A binder for this site had to meet two chemical demands: the target's β-strands present backbone groups that need hydrogen-bond partners, while their largely hydrophobic side chains lie beside charged loops. The target was the ATPase component of the general energizing module of ECF transporters from Staphylococcus aureus. All structures and binding effects described here were inferred by computation, not observed in experiments.

Target sequence: MNPDIIVVDEPTAGLDPQSKRQVMRLLKSLQTDENKTIILISHDMNEVARYADEVIVMKEGSIVSQTSPKELFKIKKKLADWHIGLPEIVQLQYDFEQKYQTKLKDIALTEEAFVSLYKEWQHEK

Starting minibinder: PPRRFRWRAERLNLGGRDLPVLVAVPEDEDSDPPAEELVRRLGFRSMEEFLAVANIAAKRPGIVAVINEDKPPQ

Predicted starting complex, target first:
């Protein structure tokens, strides 16, 4: 495997939510259609959750974490130490779990994934 | 070991938004040193730090997100 690497820095900065989604969908299409690797520099956790295959956290000149988005958003104490917030859908899931005193089988990175986890939870009740 | 990349500044149009991007291709020959300035503008403290990230990303195609605490968000 030897794909080209494209580095994109905060490509959706300053855009409204609909425009952000459009840009990210086009970027994802470029990645898949041309079998490329994209290094996405971003502080938008909704984008990271929805689109990233892997997340690297850099702090003080070094890599402090290399994980999947799912694993990253499970380590809440370290996220606070790194000043990294939760994606909206992850926050919604944690709020749901607290309200209903339950724990879903996995962490949802998208609305569609959350609905699927919710339906599974309902069938097991 | 460190890898040598030929880094080119290119422009990418995404939904009417024209973005400057940095494109890497494998290269055995010496590259022009301007890449170090671009690497710093991207928020990496050194070429070595950036290459560590690039080597991880090069293992498979996909989107690798970098959250850089050394470059605070706007």
């Amino acid at each position: 495997m030897n794909p080209d690497i494209i580095v994109v820095d905060e490509p959706t900065a300053g855009l409204d939510p609909q425009s952000k989604r459009q840009v990210m969908r086009l970027l994802k299409s470029l990645q898949t259609d041309e079998n490329k690797t994209i290094i996405l520099i971003s502080h938008d956790m909704n984008e990271v959750a929805r689109y990233a295959d892997e997340v690297i956290v850099m702090k003080e000149g070094s890599i402090v974490s290399q994980t999947s988005p799912k694993e990253l958003f499970k380590i809440k104490k370290k996220l606070a130490d790194w000043h990294i917030g939760l994606p909206e859908i992850v926050q919604l899931q944690y709020d749901f779990e607290q309200k209903y005193q339950t724990k879903l089988k996995d962490i949802a990175l998208t609305e569609e994934a959350f609905v699927s986890l919710y339906k599974e939870w309902q069938h097991e009740k | 070991p460190p890898r040598r990349f030929r880094w080119r500044a290119e422009r990418l149009n995404l939904g009417g938004r024209d973005l400057p991007v940095l494109v890497a291709v494998p290269e055995d020959e010496d590259s022009d040193p301007p890449a170090e300035e671009l690497v710093r503008r991207l928020g990496f403290r050194s070429m070595e730090e950036f290459l560590a990230v690039a080597n991880i990303a090069a293992k498979r195609p996909g989107i690798v997100a970098v959250i850089n605490e050394d470059k605070p968000p706007q």

Each mutant was built on the parent sequence, meaning the best design up to that point. Residues belong to the binder unless identified as the target's.

## Mutant 1: positions 22 and 49

L to D at position 22 and E to D at position 49 left the modelled interaction about the same. In strand 2, D22 kept the backbone hydrogen bond to target V7 but lost leucine's packing against it. In helix 2, the shorter D49 hardly reached target M58 and G61. Neither packing contact seemed essential, and the parent sequence was retained.

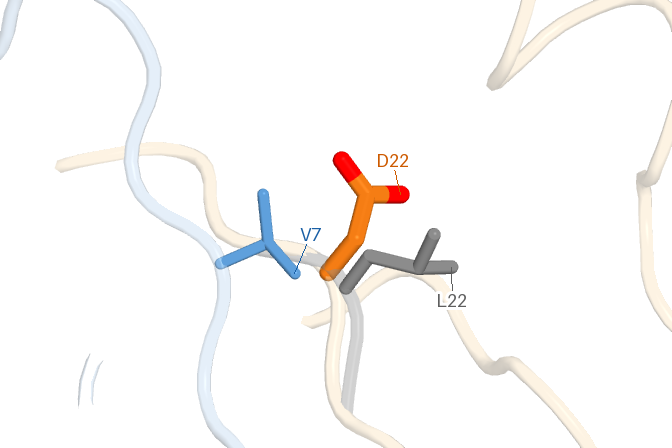
L to D at position 22 beside target V7, with the old side chain gray, the new one orange and the target blue. In every panel, a dashed line is a polar contact in that particular model; some don't hold up in repeat predictions, and the text doesn't count them.

## Mutant 2: positions 52 and 65

A to I at position 52 with A to V at position 65 was computed to be neutral. Position 52, in helix 2, still only grazed target I63. In strand 3, V65 added target L40 and A52 to alanine's contact with target V48, but binder I63 lost some packing, possibly cancelling the gain. Neither mutation was kept.

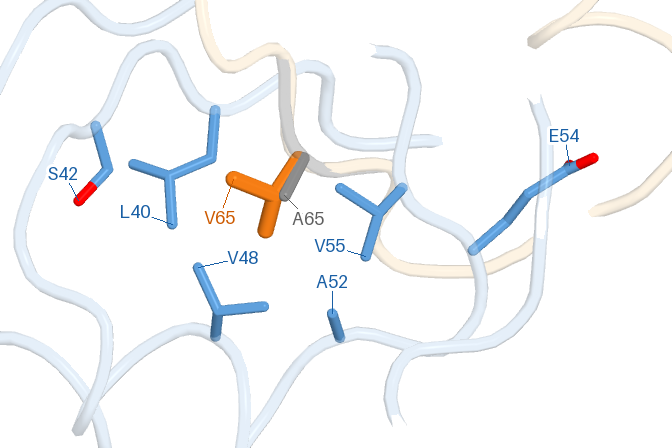
A to V at position 65, near target L40, V48 and A52.

## Mutant 3: positions 22 and 23

With L to F at position 22 and V to I at position 23, the modelled interaction got stronger. F22 gave up packing on target V7 but formed backbone hydrogen bonds with both target I5 and V7. I23 packed against target V7, where valine had made little contact. Strand 2 may have sat better as a result, though neither mutation was tested alone. This became the parent sequence.

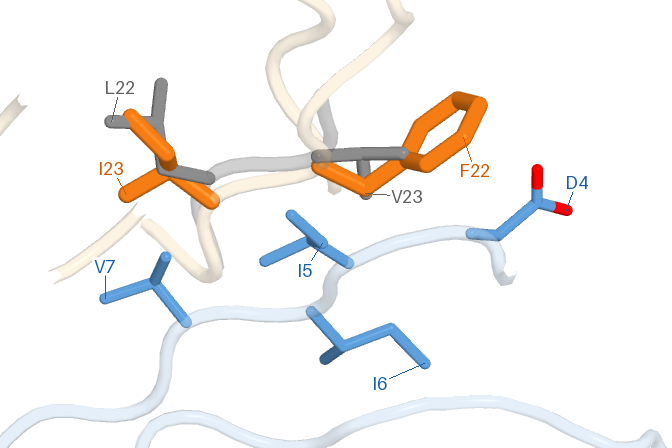
L to F at position 22 and V to I at position 23, alongside target D4, I5, I6 and V7.

## Mutant 4: positions 56 and 68

I to Y at position 56 and N to T at position 68 made no appreciable computed difference. Y56, in helix 2, preserved the old packing and added a hydrogen bond to target E54. T68, in strand 3, traded packing on target M58 for another hydrogen bond to target H43. Exposed hydrogen bonds compete with water, which may explain the lack of benefit. The parent sequence stayed.

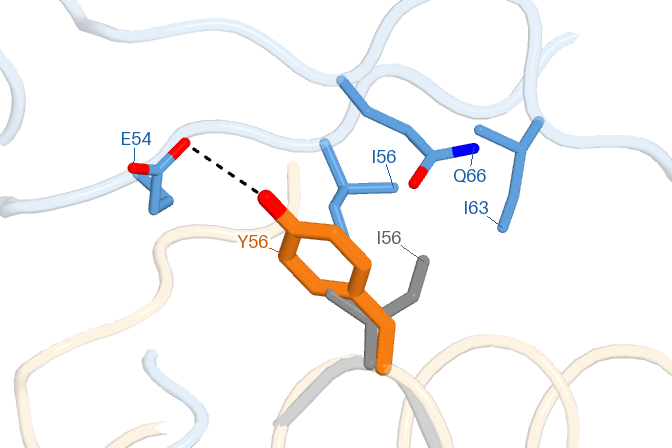
I to Y at position 56, with target E54, I56, I63 and Q66.

## Mutant 5: positions 22 and 65

F to L at position 22 plus A to K at position 65 was computed to be strongly unfavorable, and was discarded. L22 lost the backbone bond to target I5. K65 reached beyond alanine's contact with target V48 to hydrogen-bond with target S42 and form a salt bridge with target E47. Fitting a long, charged side chain among hydrophobic residues plausibly cost more than those bonds returned, although the reversion at 22 may also have contributed.

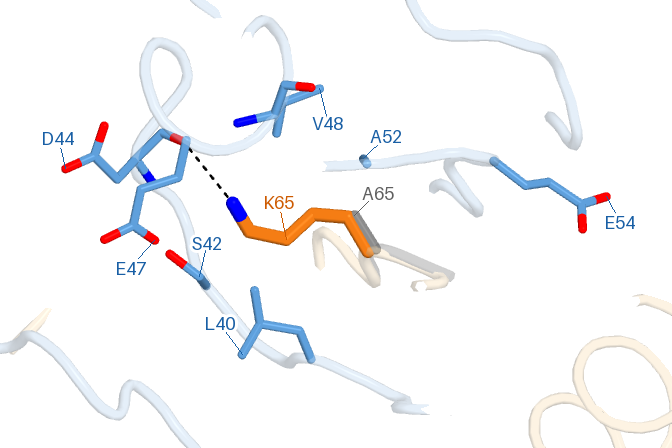
A to K at position 65, among target L40, S42, D44, E47 and V48.

## Mutant 6: positions 45, 63 and 67

After R to G at position 45, I to Q at position 63 and I to D at position 67, the modelled interaction got much weaker. Loop residue G45 lost arginine's contacts with target E60 and G61. Both strand 3 positions kept their backbone bonds, but Q63 exchanged broad packing on target K28, Q31, L40, Y51 and A52 for target I38 alone. D67 left target V55 and placed a charge beside target M45 and I84. Lost hydrophobic burial was a likely cause, and all three mutations were dropped.

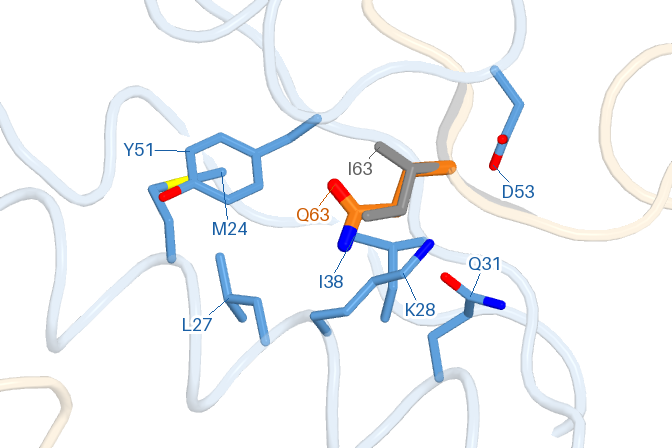
I to Q at position 63, near target K28, Q31, I38 and Y51.

## Mutant 7: positions 52, 68 and 70

A to M at position 52, N to Y at position 68 and D to Y at position 70 were together computed to be highly unfavorable. M52 and Y68 made much the same contacts as their predecessors. Loop residue D70 had hydrogen-bonded to the backbone of target E60 and G61, whereas Y70 moved to target W82 and H83. A small carboxylate suits backbone NH groups, so its loss may have mattered. The parent sequence was unchanged.

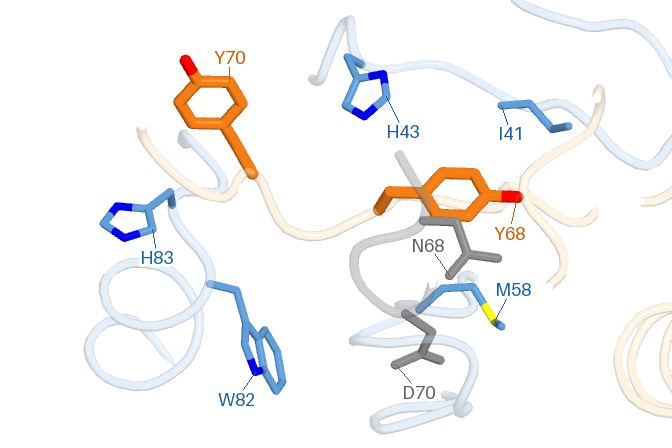
D to Y at position 70 and N to Y at position 68 near target H43, M58, W82 and H83, with the old binder overlaid on the new pose.

## Mutant 8: positions 66, 69 and 71

V to Y at position 66, E to L at position 69 and K to T at position 71 weakened the modelled interaction and were not kept. Y66, in strand 3, extended its packing from target I41 to target I56 and M58. In the following loop, L69 gained hydrophobic contacts but lost glutamate's hydrogen bond to target H83, while T71 gained a backbone bond to target H43. These mostly added contacts did not readily explain the decline.

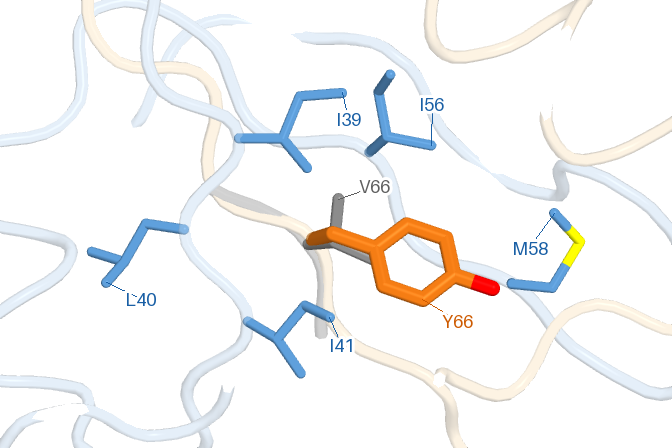
V to Y at position 66, beside target I41, I56 and M58.

## Mutant 9: positions 42 and 50

L to F at position 42 combined with F to M at position 50 was computed to be unfavorable. In helix 1, F42 touched target V7, D9 and I41 just as leucine had. In helix 2, M50 lost the ring's packing on target V7. Flexible methionine may have filled that space poorly, or F42 may have been too bulky. Neither was carried forward.

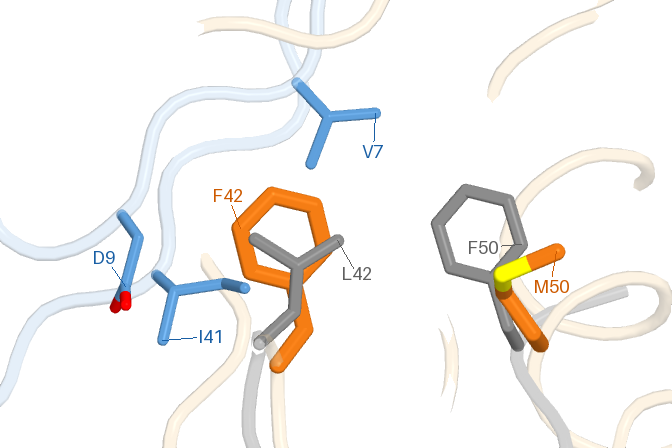
L to F at position 42 and F to M at position 50, with target V7, D9 and I41.

## Mutant 10: positions 17 and 42

With R to Y at position 17 and L to Q at position 42, the modelled interaction got weaker, so the parent sequence stood. R17, in strand 2, had scarcely met the target, while Y17 packed on target L15, S19, Q22 and V23. Q42 lost contact with target D9 and set a polar amide against target V7 and I41, which perhaps outweighed the tyrosine's new contacts.

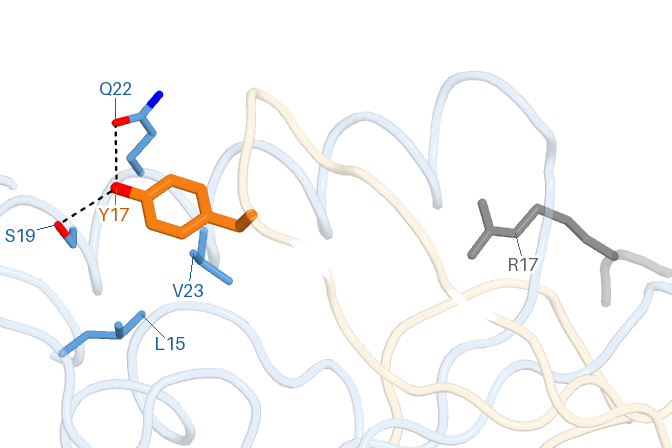
R to Y at position 17 near target L15, S19, Q22 and V23, with the old binder superimposed on the new pose.

## Mutant 11: positions 19 and 45

L to V at position 19 and R to L at position 45 were computed to be roughly neutral and were not adopted. Position 19, in strand 2, remained at the fringe of the interface. L45 kept contact with target G61 but not target E60, suggesting that arginine's charge contributed little there.

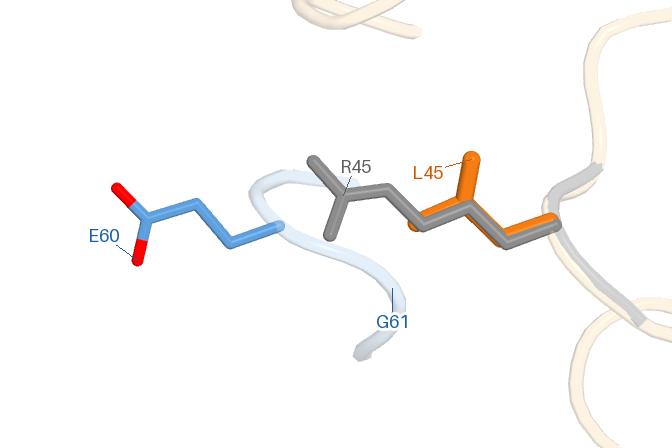
R to L at position 45, next to target E60 and G61.

## Mutant 12: positions 56 and 62

I to V at position 56 with G to K at position 62 made the modelled interaction weaker. V56 preserved the packing on target I56 and Q66. At the start of strand 3, K62 lost glycine's backbone bond to target K36 and formed a salt bridge with target E54, while R60 lost its own bridge to that residue. Lysine thus appeared to replace an existing ion pair at the expense of strand pairing. The mutant was set aside.

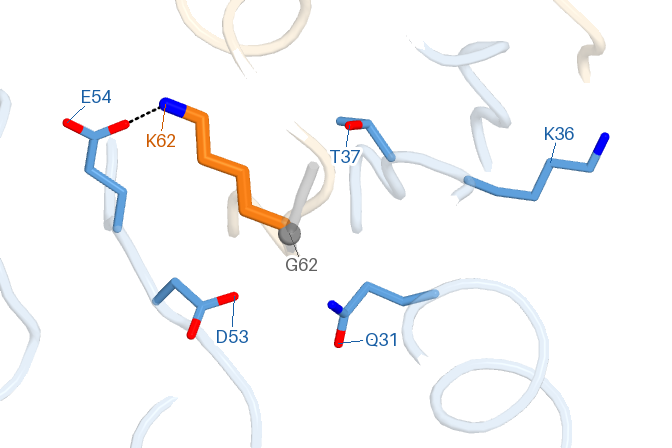
G to K at position 62, among target K36, T37, D53 and E54.

## Mutant 13: positions 20 and 62

P to L at position 20 and G to A at position 62 were computed to be favorable, giving a new parent sequence. P20 had only brushed the target, but L20 packed on target P3 and formed backbone bonds with target I5 and V7. Proline lacks a backbone NH, so replacing it plausibly let strand 2 pair more fully. A62 gained packing on target D53 but lost backbone bonds to target K36 and T37.

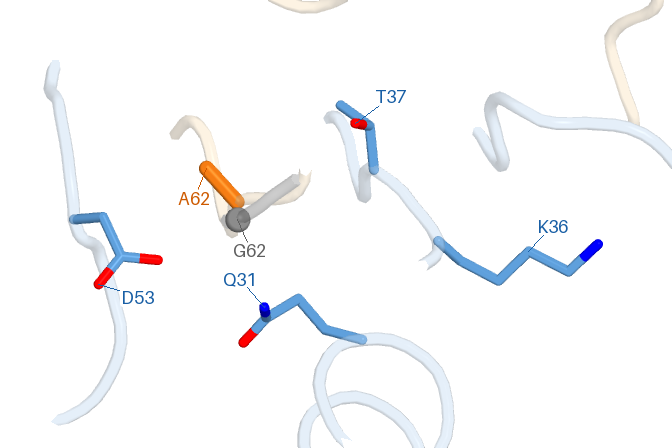
G to A at position 62, with target Q31, K36, T37 and D53.

## Mutant 14: positions 22 and 71

Following F to Q at position 22 and K to Q at position 71, the modelled interaction got weaker. In the parent sequence, F22 now packed on target I6 and V8 and paired with target V7 and D9. Q22 lost that packing and shifted its pairing to target I5 and V7. Q71 lost lysine's salt bridge to target D9. Either loss could have been responsible, and both mutations were rejected.

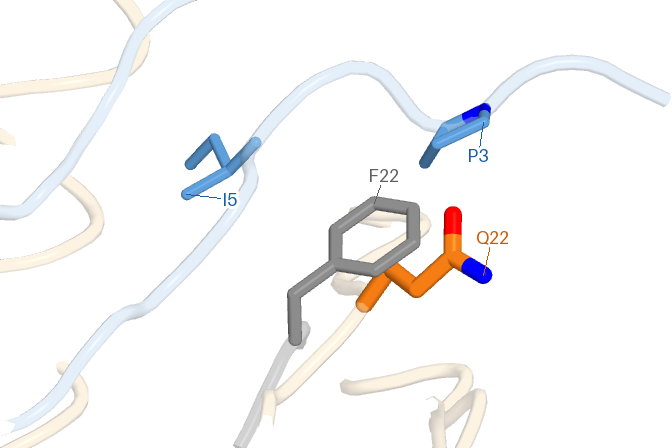
F to Q at position 22 near target P3 and I5, with the old binder placed over the new pose.

## Mutant 15: positions 32, 62 and 69

D to P at position 32, A to G at position 62 and E to Q at position 69 strengthened the modelled interaction. Loop position 32 had no lasting target contact before or after, so any effect there was presumably indirect. G62 recovered the backbone bond to target K36. Q69 hydrogen-bonded to the backbone of target W82, whereas glutamate had bonded to target H83. Their contributions could not be separated, and all three entered the parent sequence.

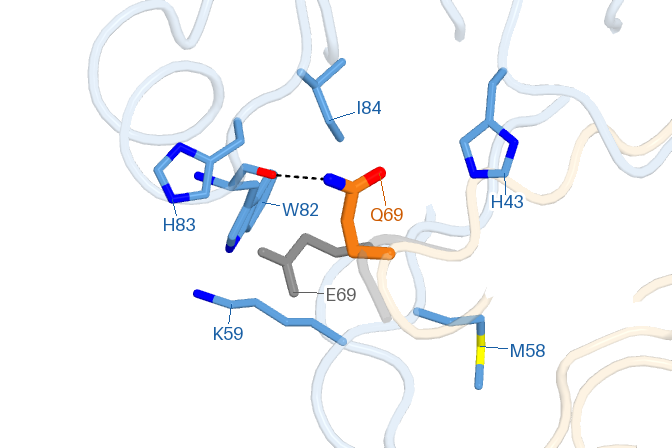
E to Q at position 69, near target M58, K59, W82 and H83.

## Mutant 16: positions 19 and 20

L to M at position 19 and L to V at position 20 left the modelled interaction essentially unchanged. M19 still packed on target I5. V20 lost contact with target M1 but retained the backbone bonds to target I5 and V7, consistent with pairing mattering more than the exact aliphatic side chain. The parent sequence was kept.

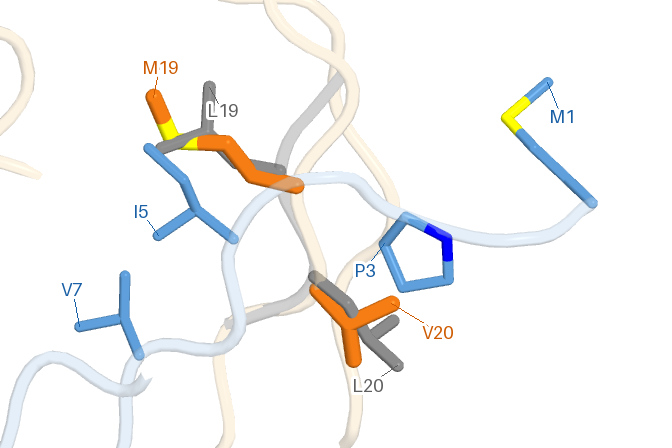
L to V at position 20 and L to M at position 19, alongside target M1, P3, I5 and V7.

## Mutant 17: positions 20, 44 and 50

L to Y at position 20, F to M at position 44 and F to Y at position 50 were computed to be very unfavorable and were discarded. Y20 lost both leucine's packing and its backbone bonds, and D18 lost its pairing with target D4, suggesting that strand 2 had been displaced. Loop residue M44 still met target M58, but the more polar Y50 made only glancing contact with target V7.

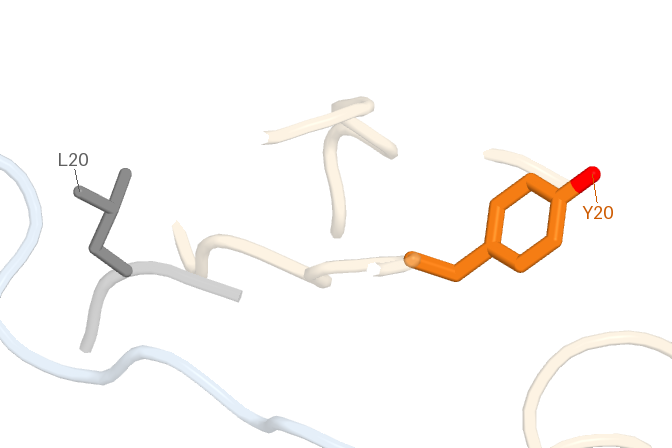
L to Y at position 20, with the old binder overlaid on the new pose and no target residue near enough to draw.

## Mutant 18: positions 65 and 71

With A to G at position 65 and K to L at position 71, the modelled interaction got weaker. G65 kept its backbone bonds but had no methyl group to pack on target V48. L71 lost both the salt bridge to target D9 and the backbone bond to target H43. Either mutation could have accounted for the result, and neither was retained.

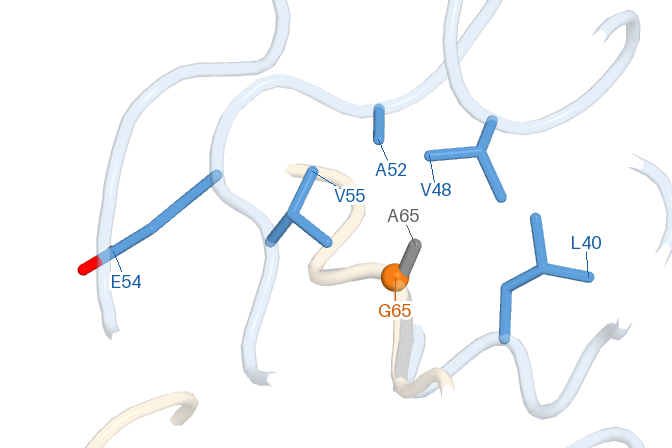
A to G at position 65, beside target L40, V48 and A52.

## What the predictions favored

The best design was mutant 15, with a confidently predicted interface and a modelled interaction far stronger than at the start. It carried P to L at position 20, L to F at position 22, V to I at position 23, D to P at position 32 and E to Q at position 69.

Final sequence: PPRRFRWRAERLNLGGRDLLVFIAVPEDEDSPPPAEELVRRLGFRSMEEFLAVANIAAKRPGIVAVINQDKPPQ

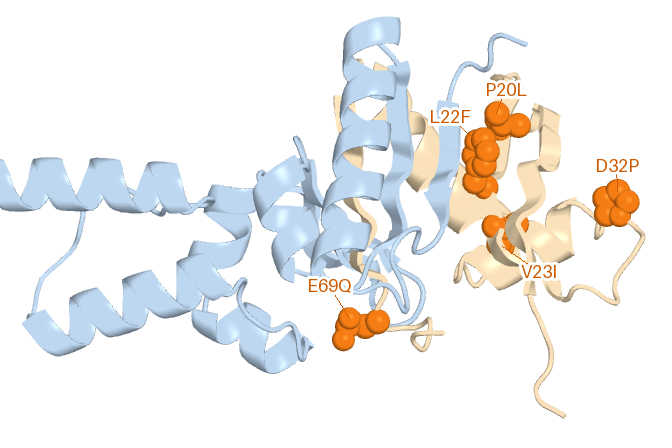
The final complex, with the target pale blue, the binder pale orange and side chains that differ from the start as orange spheres.

The predictions favored a binder that completed the target's β-sheet. Strand 3 paired with target K36 to S42 on one side and target D53 to M58 on the other. It was best served by glycine or alanine at 62, isoleucine at 63 and 67, and a small hydrophobic residue at 65. Strand 2 paired along target D4 to D9, favoring leucine or valine at 20, phenylalanine at 22 and isoleucine at 23. Around these strands, the preferred design kept L42 and F50 against target V7, D70 at the backbone of target E60 and G61, and K71 opposite target D9. Positions 19, 45 and 49 tolerated some variation.

Because mutations always came in groups, the case against any one remained an inference. The predictions nevertheless argued against lysine at 62 or 65, polar residues at 63 or 67, proline or tyrosine at 20, and replacing L42, F50, D70 or K71. Extra side-chain hydrogen bonds and salt bridges generally did not make up for lost strand pairing or hydrophobic packing.